How can a small helical protein cover a patch of aromatic and aliphatic side chains while also accommodating the charged and polar groups around it? That is the problem posed by this site on the Activator of Hsp90 ATPase homologue 1/2-like C-terminal domain-containing protein from Demequina. All complexes here are predicted, and every effect on binding is judged from their computed interfaces, not measured.

The target, possibly one domain of the full protein: MDAVDVPDPALRGEVLNEPDGPVLRFERIVPAGPAAVWEAVTSRDGTAAWSFPLEFEPRAGGSVLFDSGEMGTISGTVVAWDPGALLEYEWGGPEGRWHVRFVIEPAGDSDGSVITFEHLSPDPHHPDYAAGWHWHLDRLEQYLAGDTPAQVPQDEHFEELQRLYSGAEG

The starting minibinder, 71 residues long: QTLIEKFKELAQAPTEEEMDRLMDEIREQHLREMREARARGEPPPIDPDFYFEFLVVAETLRLEALARAAQ

Predicted structure:
């Protein structure tokens, strides 16, 4: 039953029109402090658990590497590196479609964090961008909660996300 | 033609129009293949995690190739 539920609207990303172009933004509250979130989004083991295994040089101007296997290896650039607070990186250089930012803040008076994830200047193919990031941010939340990212019928849930972001909004 | 072959074509698309067309085709084929595999009780040809990874990689490789050609 839960495998086919429509995602909570508060978890849904939005495309916002900003002066420098459109921004795909998600906001998530997680039960892990900023240091744990930082580890999850910057370490090879952390990133591998919820998304792509990434190797970072830990500084602005450093590299970020992803070896996809069948499609090959890509290399991107770290734009911002502020441990526990701000991670920003990009692939494809100035014309790239994959420029992302994680802003991490303590969640008020709790031990948790607020994560603001942004995909900057997405192209008009954002239904798949949004569905993909929504899927992976759900897995990040499960990982940070101390769970193994759950195997809800994975194909059905992703298919629903693709429909959510492609069908109703025009 | 397999989804992997289409992602490799996406990585070499010469124009944004061709890239957009291929992205639409890939998404439609992916959805169809997931539904068909589920109807047969089989795993889909490409795991959803790999689908997003391949999209990221193909688009990035495409821009890298275009940048090299423009120099």
């Amino acid at each position: 039953m839960d495998a086919v539920d429509v995602p909570d609207p508060a978890l849904r990303g939005e495309v916002l029109n900003e002066p420098d172009g459109p921004v795909l933004r998600f906001e998530r509250i997680v039960p892990a402090g900023p240091a744990a979130v930082w580890e999850a989004v910057t370490s090879r083991d952390g990133t591998a658990a919820w998304s792509f295994p990434l190797e970072f040089e830990p500084r602005a101007g450093g590299s970020v590497l992803f070896d996809s296997g069948e499609m090959g290896t890509i290399s991107g650039t770290v734009v911002a590196w502020d441990p526990g607070a701000l991670l920003e990186y990009e692939w494809g250089g100035p014309e790239g479609r994959w420029h992302v930012r994680f802003v991490i803040e303590p969640a008020g008076d709790s031990d948790g964090s607020v994560i603001t994830f942004e995909h900057l200047s997405p192209d008009p193919h954002h239904p798949d961008y949004a569905a993909g990031w929504h899927w992976h941010l759900d897995r990040l939340e499960q990982y940070l909660a101390g769970d193994t990212p759950a195997q809800v019928p994975q194909d059905e849930h992703f298919e629903e996300l693709q429909r959510l972001y492609s069908g109703a909004e025009g | 033609q397999t989804l992997i072959e289409k992602f490799k074509e996406l990585a070499q698309a010469p124009t944004e129009e061709e890239m957009d067309r291929l992205m639409d085709e890939i998404r439609e084929q992916h959805l169809r293949e997931m539904r068909e595999a589920r109807a047969r009780g089989e795993p889909p040809p490409i795991d959803p995690d790999f689908y997003f990874e391949f999209l990221v990689v193909a688009e990035t490789l495409r821009l890298e190739a275009l940048a090299r050609a423009a120099q």

Each trial modifies the running best, initially this starting design, and its replacements are kept only if it ranks better.

What does p.Pro44Val + p.Asp47Phe do in a binder loop where neither original residue has a steady target contact? The design ranks about the same, so the start remains the running best. Val44 only grazes target Pro153, and Phe47 brushes target Val152, Pro153 and Gln154. The added hydrophobic surface probably stays too exposed to contribute much.

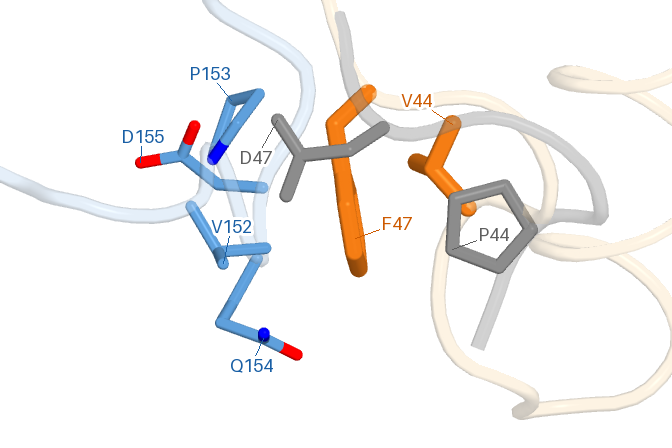
The replacements p.Pro44Val + p.Asp47Phe near target Val152, Pro153 and Gln154, with old side chains gray, new ones orange and target residues blue. The close-ups each come from a single predicted structure, whose polar contacts are dashed; only those that persist from model to model count as bonds in the text.

Binder Val56, in helix 3, rests against target Phe52 and Trp98; what follows from p.Val56Thr? Predicted affinity is lower. Thr56 keeps the contact with Trp98 but loses target Phe52. Threonine has nearly the shape of valine, so the likely cost is placing a hydroxyl among aromatic rings.

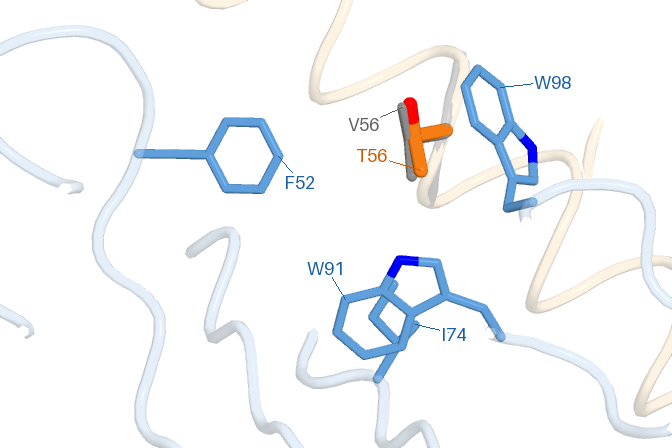
Binder p.Val56Thr among target Phe52, Ile74, Trp91 and Trp98.

How does p.Glu53Gly fare, given that this helix 3 glutamate lies against target Phe52 and Phe66? It is predicted to improve binding and becomes the running best. Gly53 scarcely reaches either ring, but binder Phe50 now meets target Pro53 and Phe66, although binder Tyr51 loses its hydrogen bond to target Asp128. Removing a carboxylate from a nonpolar surface plausibly avoids the cost of stripping away its water, and may make room for Phe50.

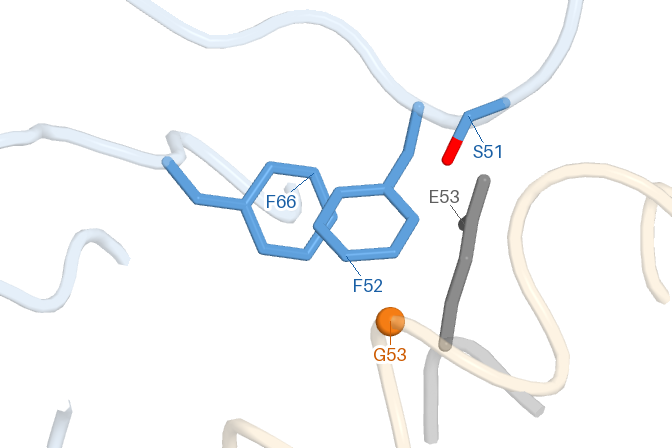
Binder p.Glu53Gly beside target Ser51, Phe52 and Phe66.

In binder helix 3, Val56 now touches target Trp91 and Trp98, while Glu59 hydrogen-bonds to target Trp98 and Tyr129. What happens with p.Val56Lys + p.Glu59Phe? The design ranks far worse. Lys56 lies among target Phe52, Ile74, Trp91 and Trp98, and Phe59 touches its predecessor's partners without hydrogen bonding. Burying a charge and losing those bonds could each be costly, but the trial cannot separate them.

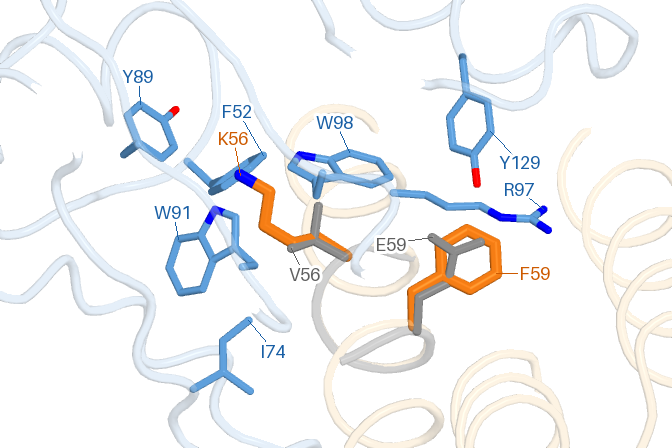
Binder p.Val56Lys + p.Glu59Phe with target Phe52, Ile74, Trp91, Trp98 and Tyr129.

What about p.Met34Leu + p.Leu63Pro, where the helix 2 methionine contacts target Asp155 and the helix 3 leucine contacts target Gly92 and Glu95? Predicted affinity is higher, and both replacements carry forward. Leu34 meets target Gln154 and Asp155, Pro63 meets target Arg97, and binder Leu55 and Glu59 settle against target Tyr129. Proline usually disturbs a helix, so this end of helix 3 may shift, but neither replacement can be credited alone.

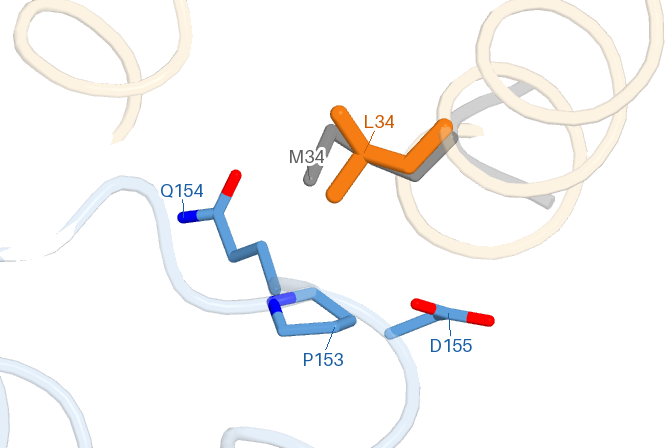
Binder p.Met34Leu near target Pro153, Gln154 and Asp155.

Binder Phe54, in helix 3, leans on target Ser68 and Met71. How does p.Phe54Met compare? The ranking is essentially unchanged, and phenylalanine stays. Methionine reaches the same partners, suggesting that a flexible nonpolar chain can stand in for the ring here.

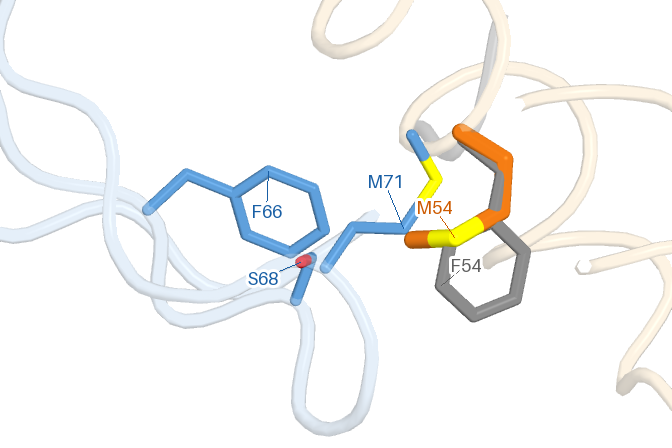
Binder p.Phe54Met beside target Phe66, Ser68 and Met71.

Binder Ile4 in helix 1 touches target Glu70 and Met71, and binder Thr60 in helix 3 touches target Ile74 and Trp91. What does p.Ile4Leu + p.Thr60Val bring? It is predicted to impair binding. Both new residues keep the old partners, so the local contacts do not explain the result. Elsewhere, binder Glu16 and Asp20 approach target Asp123, which may add repulsion.

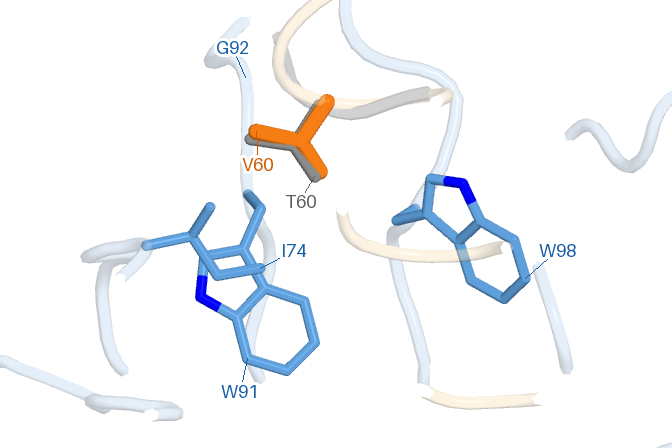
Binder p.Thr60Val with target Ile74, Trp91, Gly92 and Trp98.

What is the effect of p.Phe7Trp + p.Arg27Thr, when the helix 1 phenylalanine touches target Met71, and the helix 2 arginine pairs with target Asp128 while lying along Phe158 and Gln162? The variant ranks far worse. It cannot be placed reliably on the target, so its contacts are unknown. A bulkier ring might disturb the binder's fold, and threonine cannot form the salt bridge, but both explanations are conjecture.

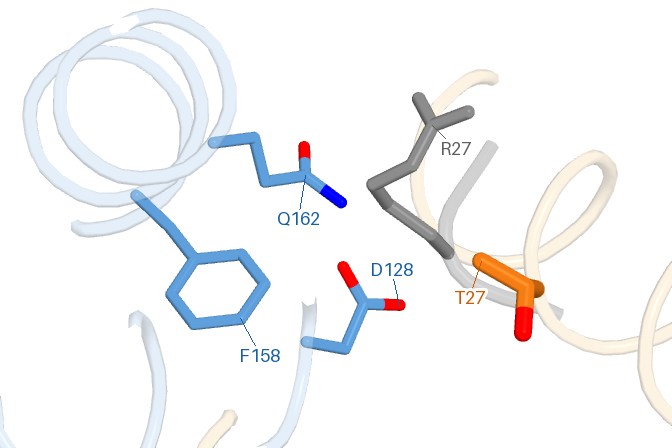
Binder p.Arg27Thr with target Asp128, Phe158 and Gln162.

Binder Ile4 and Phe54 share target Met71, and also touch target Glu70 and Ser68, respectively. How does p.Ile4Leu + p.Phe54Pro turn out? Predicted affinity is far lower, and no trustworthy binding arrangement emerges. Proline lacks the backbone hydrogen bond donor needed within helix 3, making it the natural suspect, though it is not tested alone.

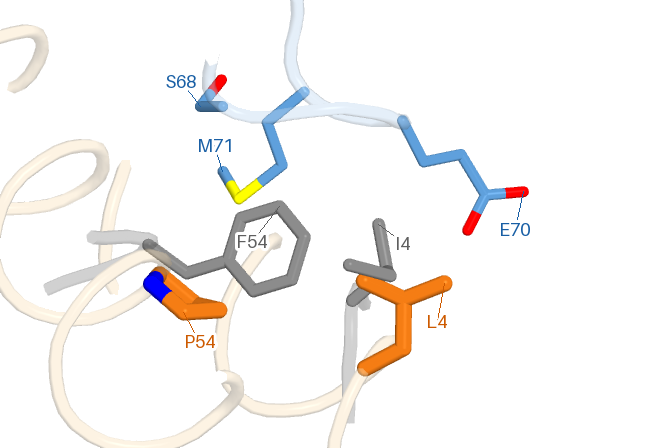
Binder p.Ile4Leu + p.Phe54Pro with target Ser68, Glu70 and Met71.

What does p.Met23Leu do at a helix 2 position that spans target His126 and Tyr129? The design is predicted to bind more weakly. Leu23 retains only His126, and binder Leu55 also loses contact with Tyr129. Methionine's longer, unbranched chain probably provides reach that leucine lacks.

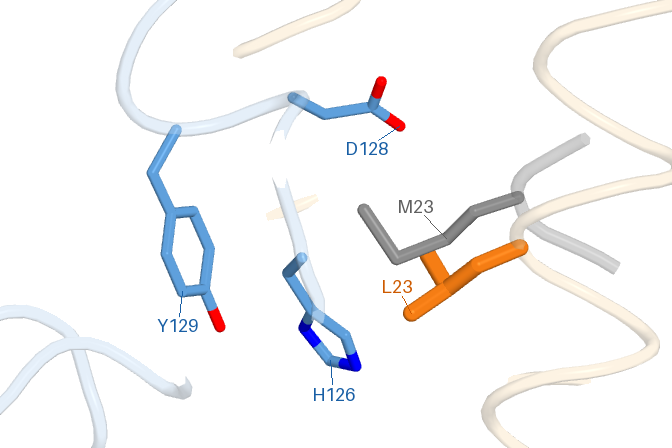
Binder p.Met23Leu near target His126, Asp128 and Tyr129.

In binder helix 3, Phe50 covers target Pro53, Phe66 and Ser68, while Thr60 meets target Ile74 and Trp91. Where does p.Phe50Gln + p.Thr60Ile rank? It ranks worse than the running best. Gln50 has no lasting target contact, whereas Ile60 keeps its partners and adds target Trp98. Lost aromatic packing, crowding at position 60, or both could be responsible.

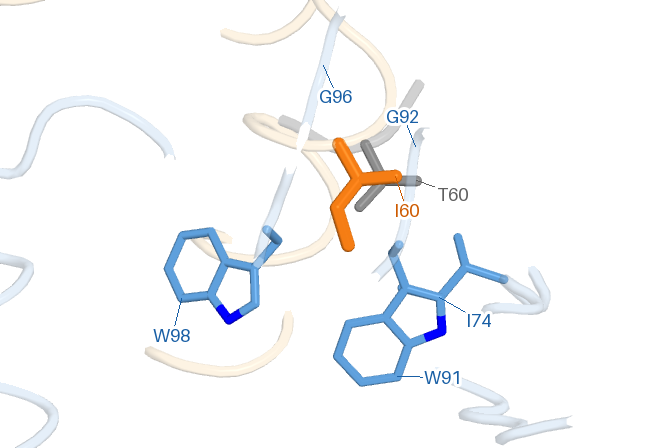
Binder p.Thr60Ile among target Ile74, Trp91, Gly92 and Trp98.

Binder Asp49, early in helix 3, only skims target residues including Ser51, Trp135 and His136, while binder Pro63 touches target Arg97. What comes of p.Asp49Thr + p.Pro63Leu? The design is predicted to bind more tightly and becomes the running best. Thr49 contacts target Ser51, hydrogen-bonds to target Trp135 and Arg139, and makes a backbone hydrogen bond with His136. The restored Leu63 returns to target Gly92 and Glu95. Binder Glu16 and Asp20 gain salt bridges to Arg97, while binder Arg27 loses its bridge to target Asp128. The new hydrogen bonds and a more regular helix may both help, in unknown shares.

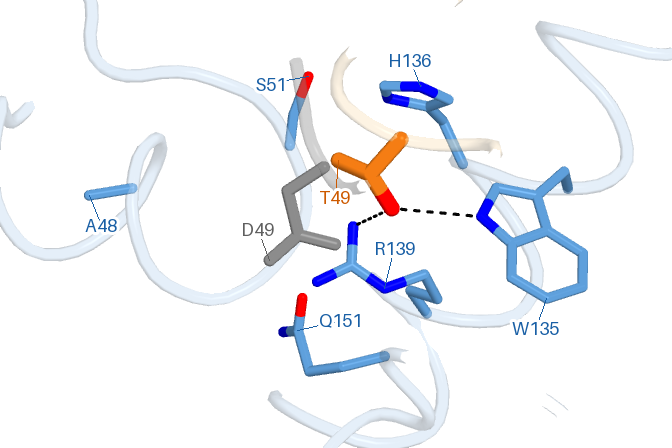
Binder p.Asp49Thr beside target Ser51, Trp135, His136 and Arg139.

How does p.Arg35Lys + p.Phe52His fare, given that the helix 2 arginine brushes target Glu159 and the helix 3 phenylalanine nestles among target Trp98, Gly132, Trp133 and His136? Predicted affinity is lower. Lys35 makes only glancing contact with target Asp155 and Glu159, and His52 keeps the same neighbours. A smaller, more polar ring probably suits this aromatic pocket less well, although the lysine may contribute.

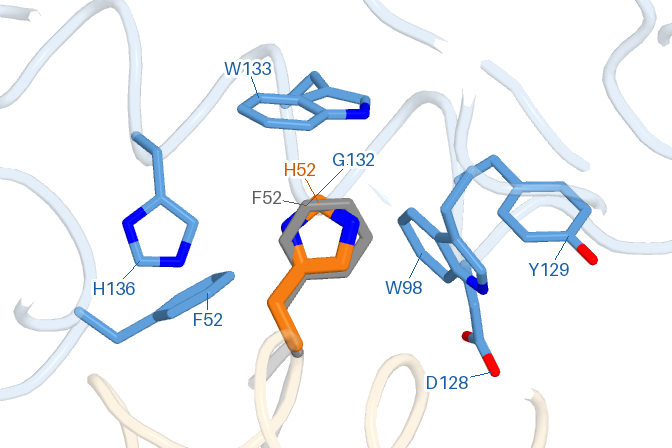
Binder p.Phe52His among target Trp98, Gly132, Trp133 and His136.

With binder Thr60 still against target Ile74 and Trp91, what does p.Thr60Leu do by itself? It is predicted to impair binding greatly. Leu60 adds target Trp98, but in helix 2, binder Asp20 loses its salt bridge to target Arg97 and binder Met23 loses target Tyr129. The larger side chain may push the binder out of position. Valine and isoleucine here also appear in designs that rank worse, so both threonine's size and its hydroxyl may matter.

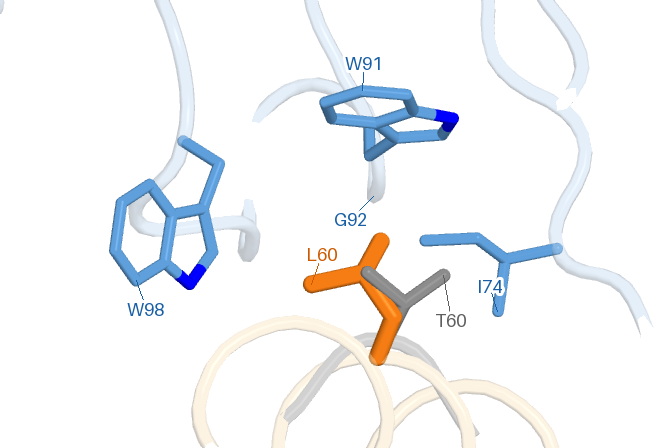
Binder p.Thr60Leu with target Ile74, Trp91, Gly92 and Trp98.

Binder His30, in helix 2, lies against target Phe158; what follows from p.His30Leu? The design ranks worse. Leu30 still touches Phe158, while binder Arg27 trades its hydrogen bond to target Gln162 for a salt bridge to target Asp128. Contact between rings may be preferable here, but the contacts give no clear explanation.

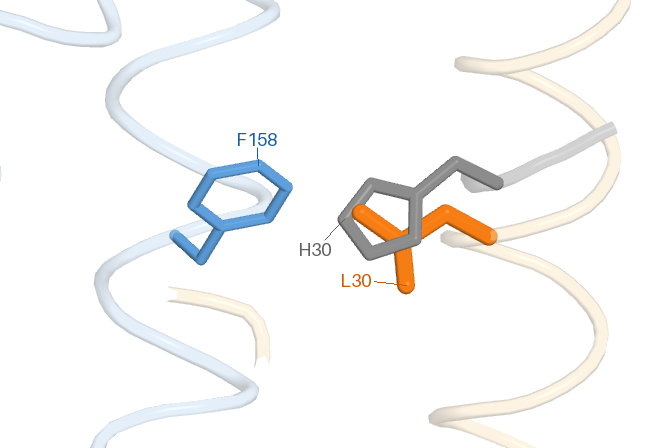
Binder p.His30Leu next to target Phe158.

What happens with p.Leu34Asp + p.Leu61Phe, where the helix 2 leucine now touches target Phe158 and Glu159 and the helix 3 leucine touches target Ile74? This pair is predicted to bind more weakly. Asp34 leaves those partners and sits near the like charge of target Asp155, while Phe61 stays on Ile74. Repulsion and lost nonpolar contact at position 34 are plausible causes, though the larger ring is not ruled out.

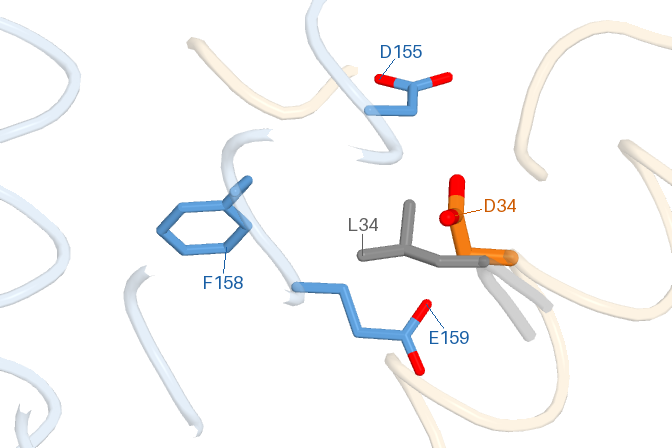
Binder p.Leu34Asp near target Asp155, Phe158 and Glu159.

In binder helix 3, Leu55 contacts target Trp98 and Asp128, and Leu61 contacts target Ile74. How does p.Leu55Lys + p.Leu61Glu compare? Predicted affinity is much lower. Lys55 keeps Trp98 but forms no salt bridge with Asp128, and Glu61 leaves Ile74, merely grazing target Met71. Together they probably exchange useful hydrophobic contact for charges that find no partner on the target.

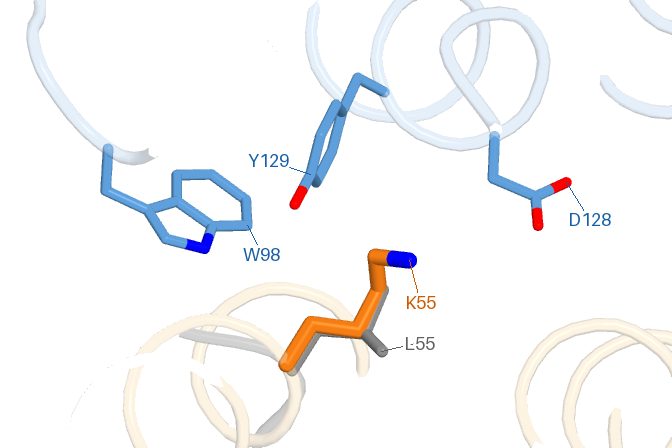
Binder p.Leu55Lys beside target Trp98, Asp128 and Tyr129.

Binder Asp47, in the loop, lightly touches target Gln151, and binder Pro48 opens helix 3 against target Trp135 and Phe158. What does p.Asp47Val + p.Pro48Leu do? It ranks worse. Neither new residue holds a steady target contact, and binder Asp20 loses its salt bridge to target Arg97. Aspartate followed by proline often stabilizes the start of a helix, so the pair may cost local structure as well as packing.

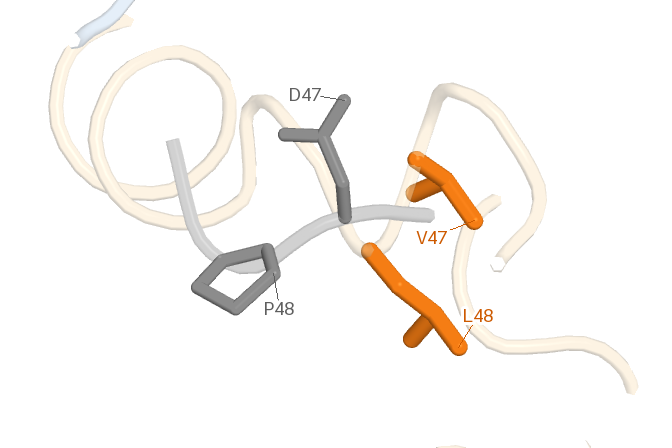
Binder p.Asp47Val + p.Pro48Leu, with the old binder laid onto the new pose and no target residue near enough to draw.

The best design overall carries p.Met34Leu + p.Asp49Thr + p.Glu53Gly, with position 63 back at its original leucine. It ranks far better than the start, and its interface is predicted with confidence.

Its sequence: QTLIEKFKELAQAPTEEEMDRLMDEIREQHLRELREARARGEPPPIDPTFYFGFLVVAETLRLEALARAAQ

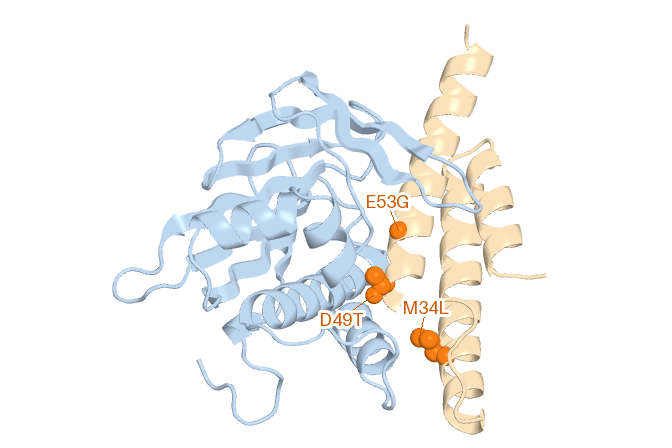
The whole final complex, with the target pale blue, the binder pale orange and the side chains that differ from the start as orange spheres.

What, then, does this target want from a binder? The predictions favor a largely nonpolar helix 3 across the target's aromatic patch. On the binder, that means phenylalanine at 50 and 52, valine at 56, leucine at 55 and 61, and glycine in preference to glutamate at 53, while 54 accepts phenylalanine or methionine. Polar binder residues fit at particular places: Thr49 by target Trp135 and Arg139, Glu59 by target Trp98 and Tyr129, and compact Thr60 by target Ile74 and Trp91. Binder helix 2 adds the reach of Met23, the hydrogen bonds of Arg27, His30 and Leu34 against target Phe158, and acidic residues facing target Arg97. The evidence is most direct at binder positions 23, 30, 53, 54, 56 and 60, each replaced alone. The predictions disfavor polar or charged groups at the hydrophobic contacts, extra bulk at 60 and, judging from paired replacements, an acid at 34, proline at 54 and loss of binder Asp47 and Pro48.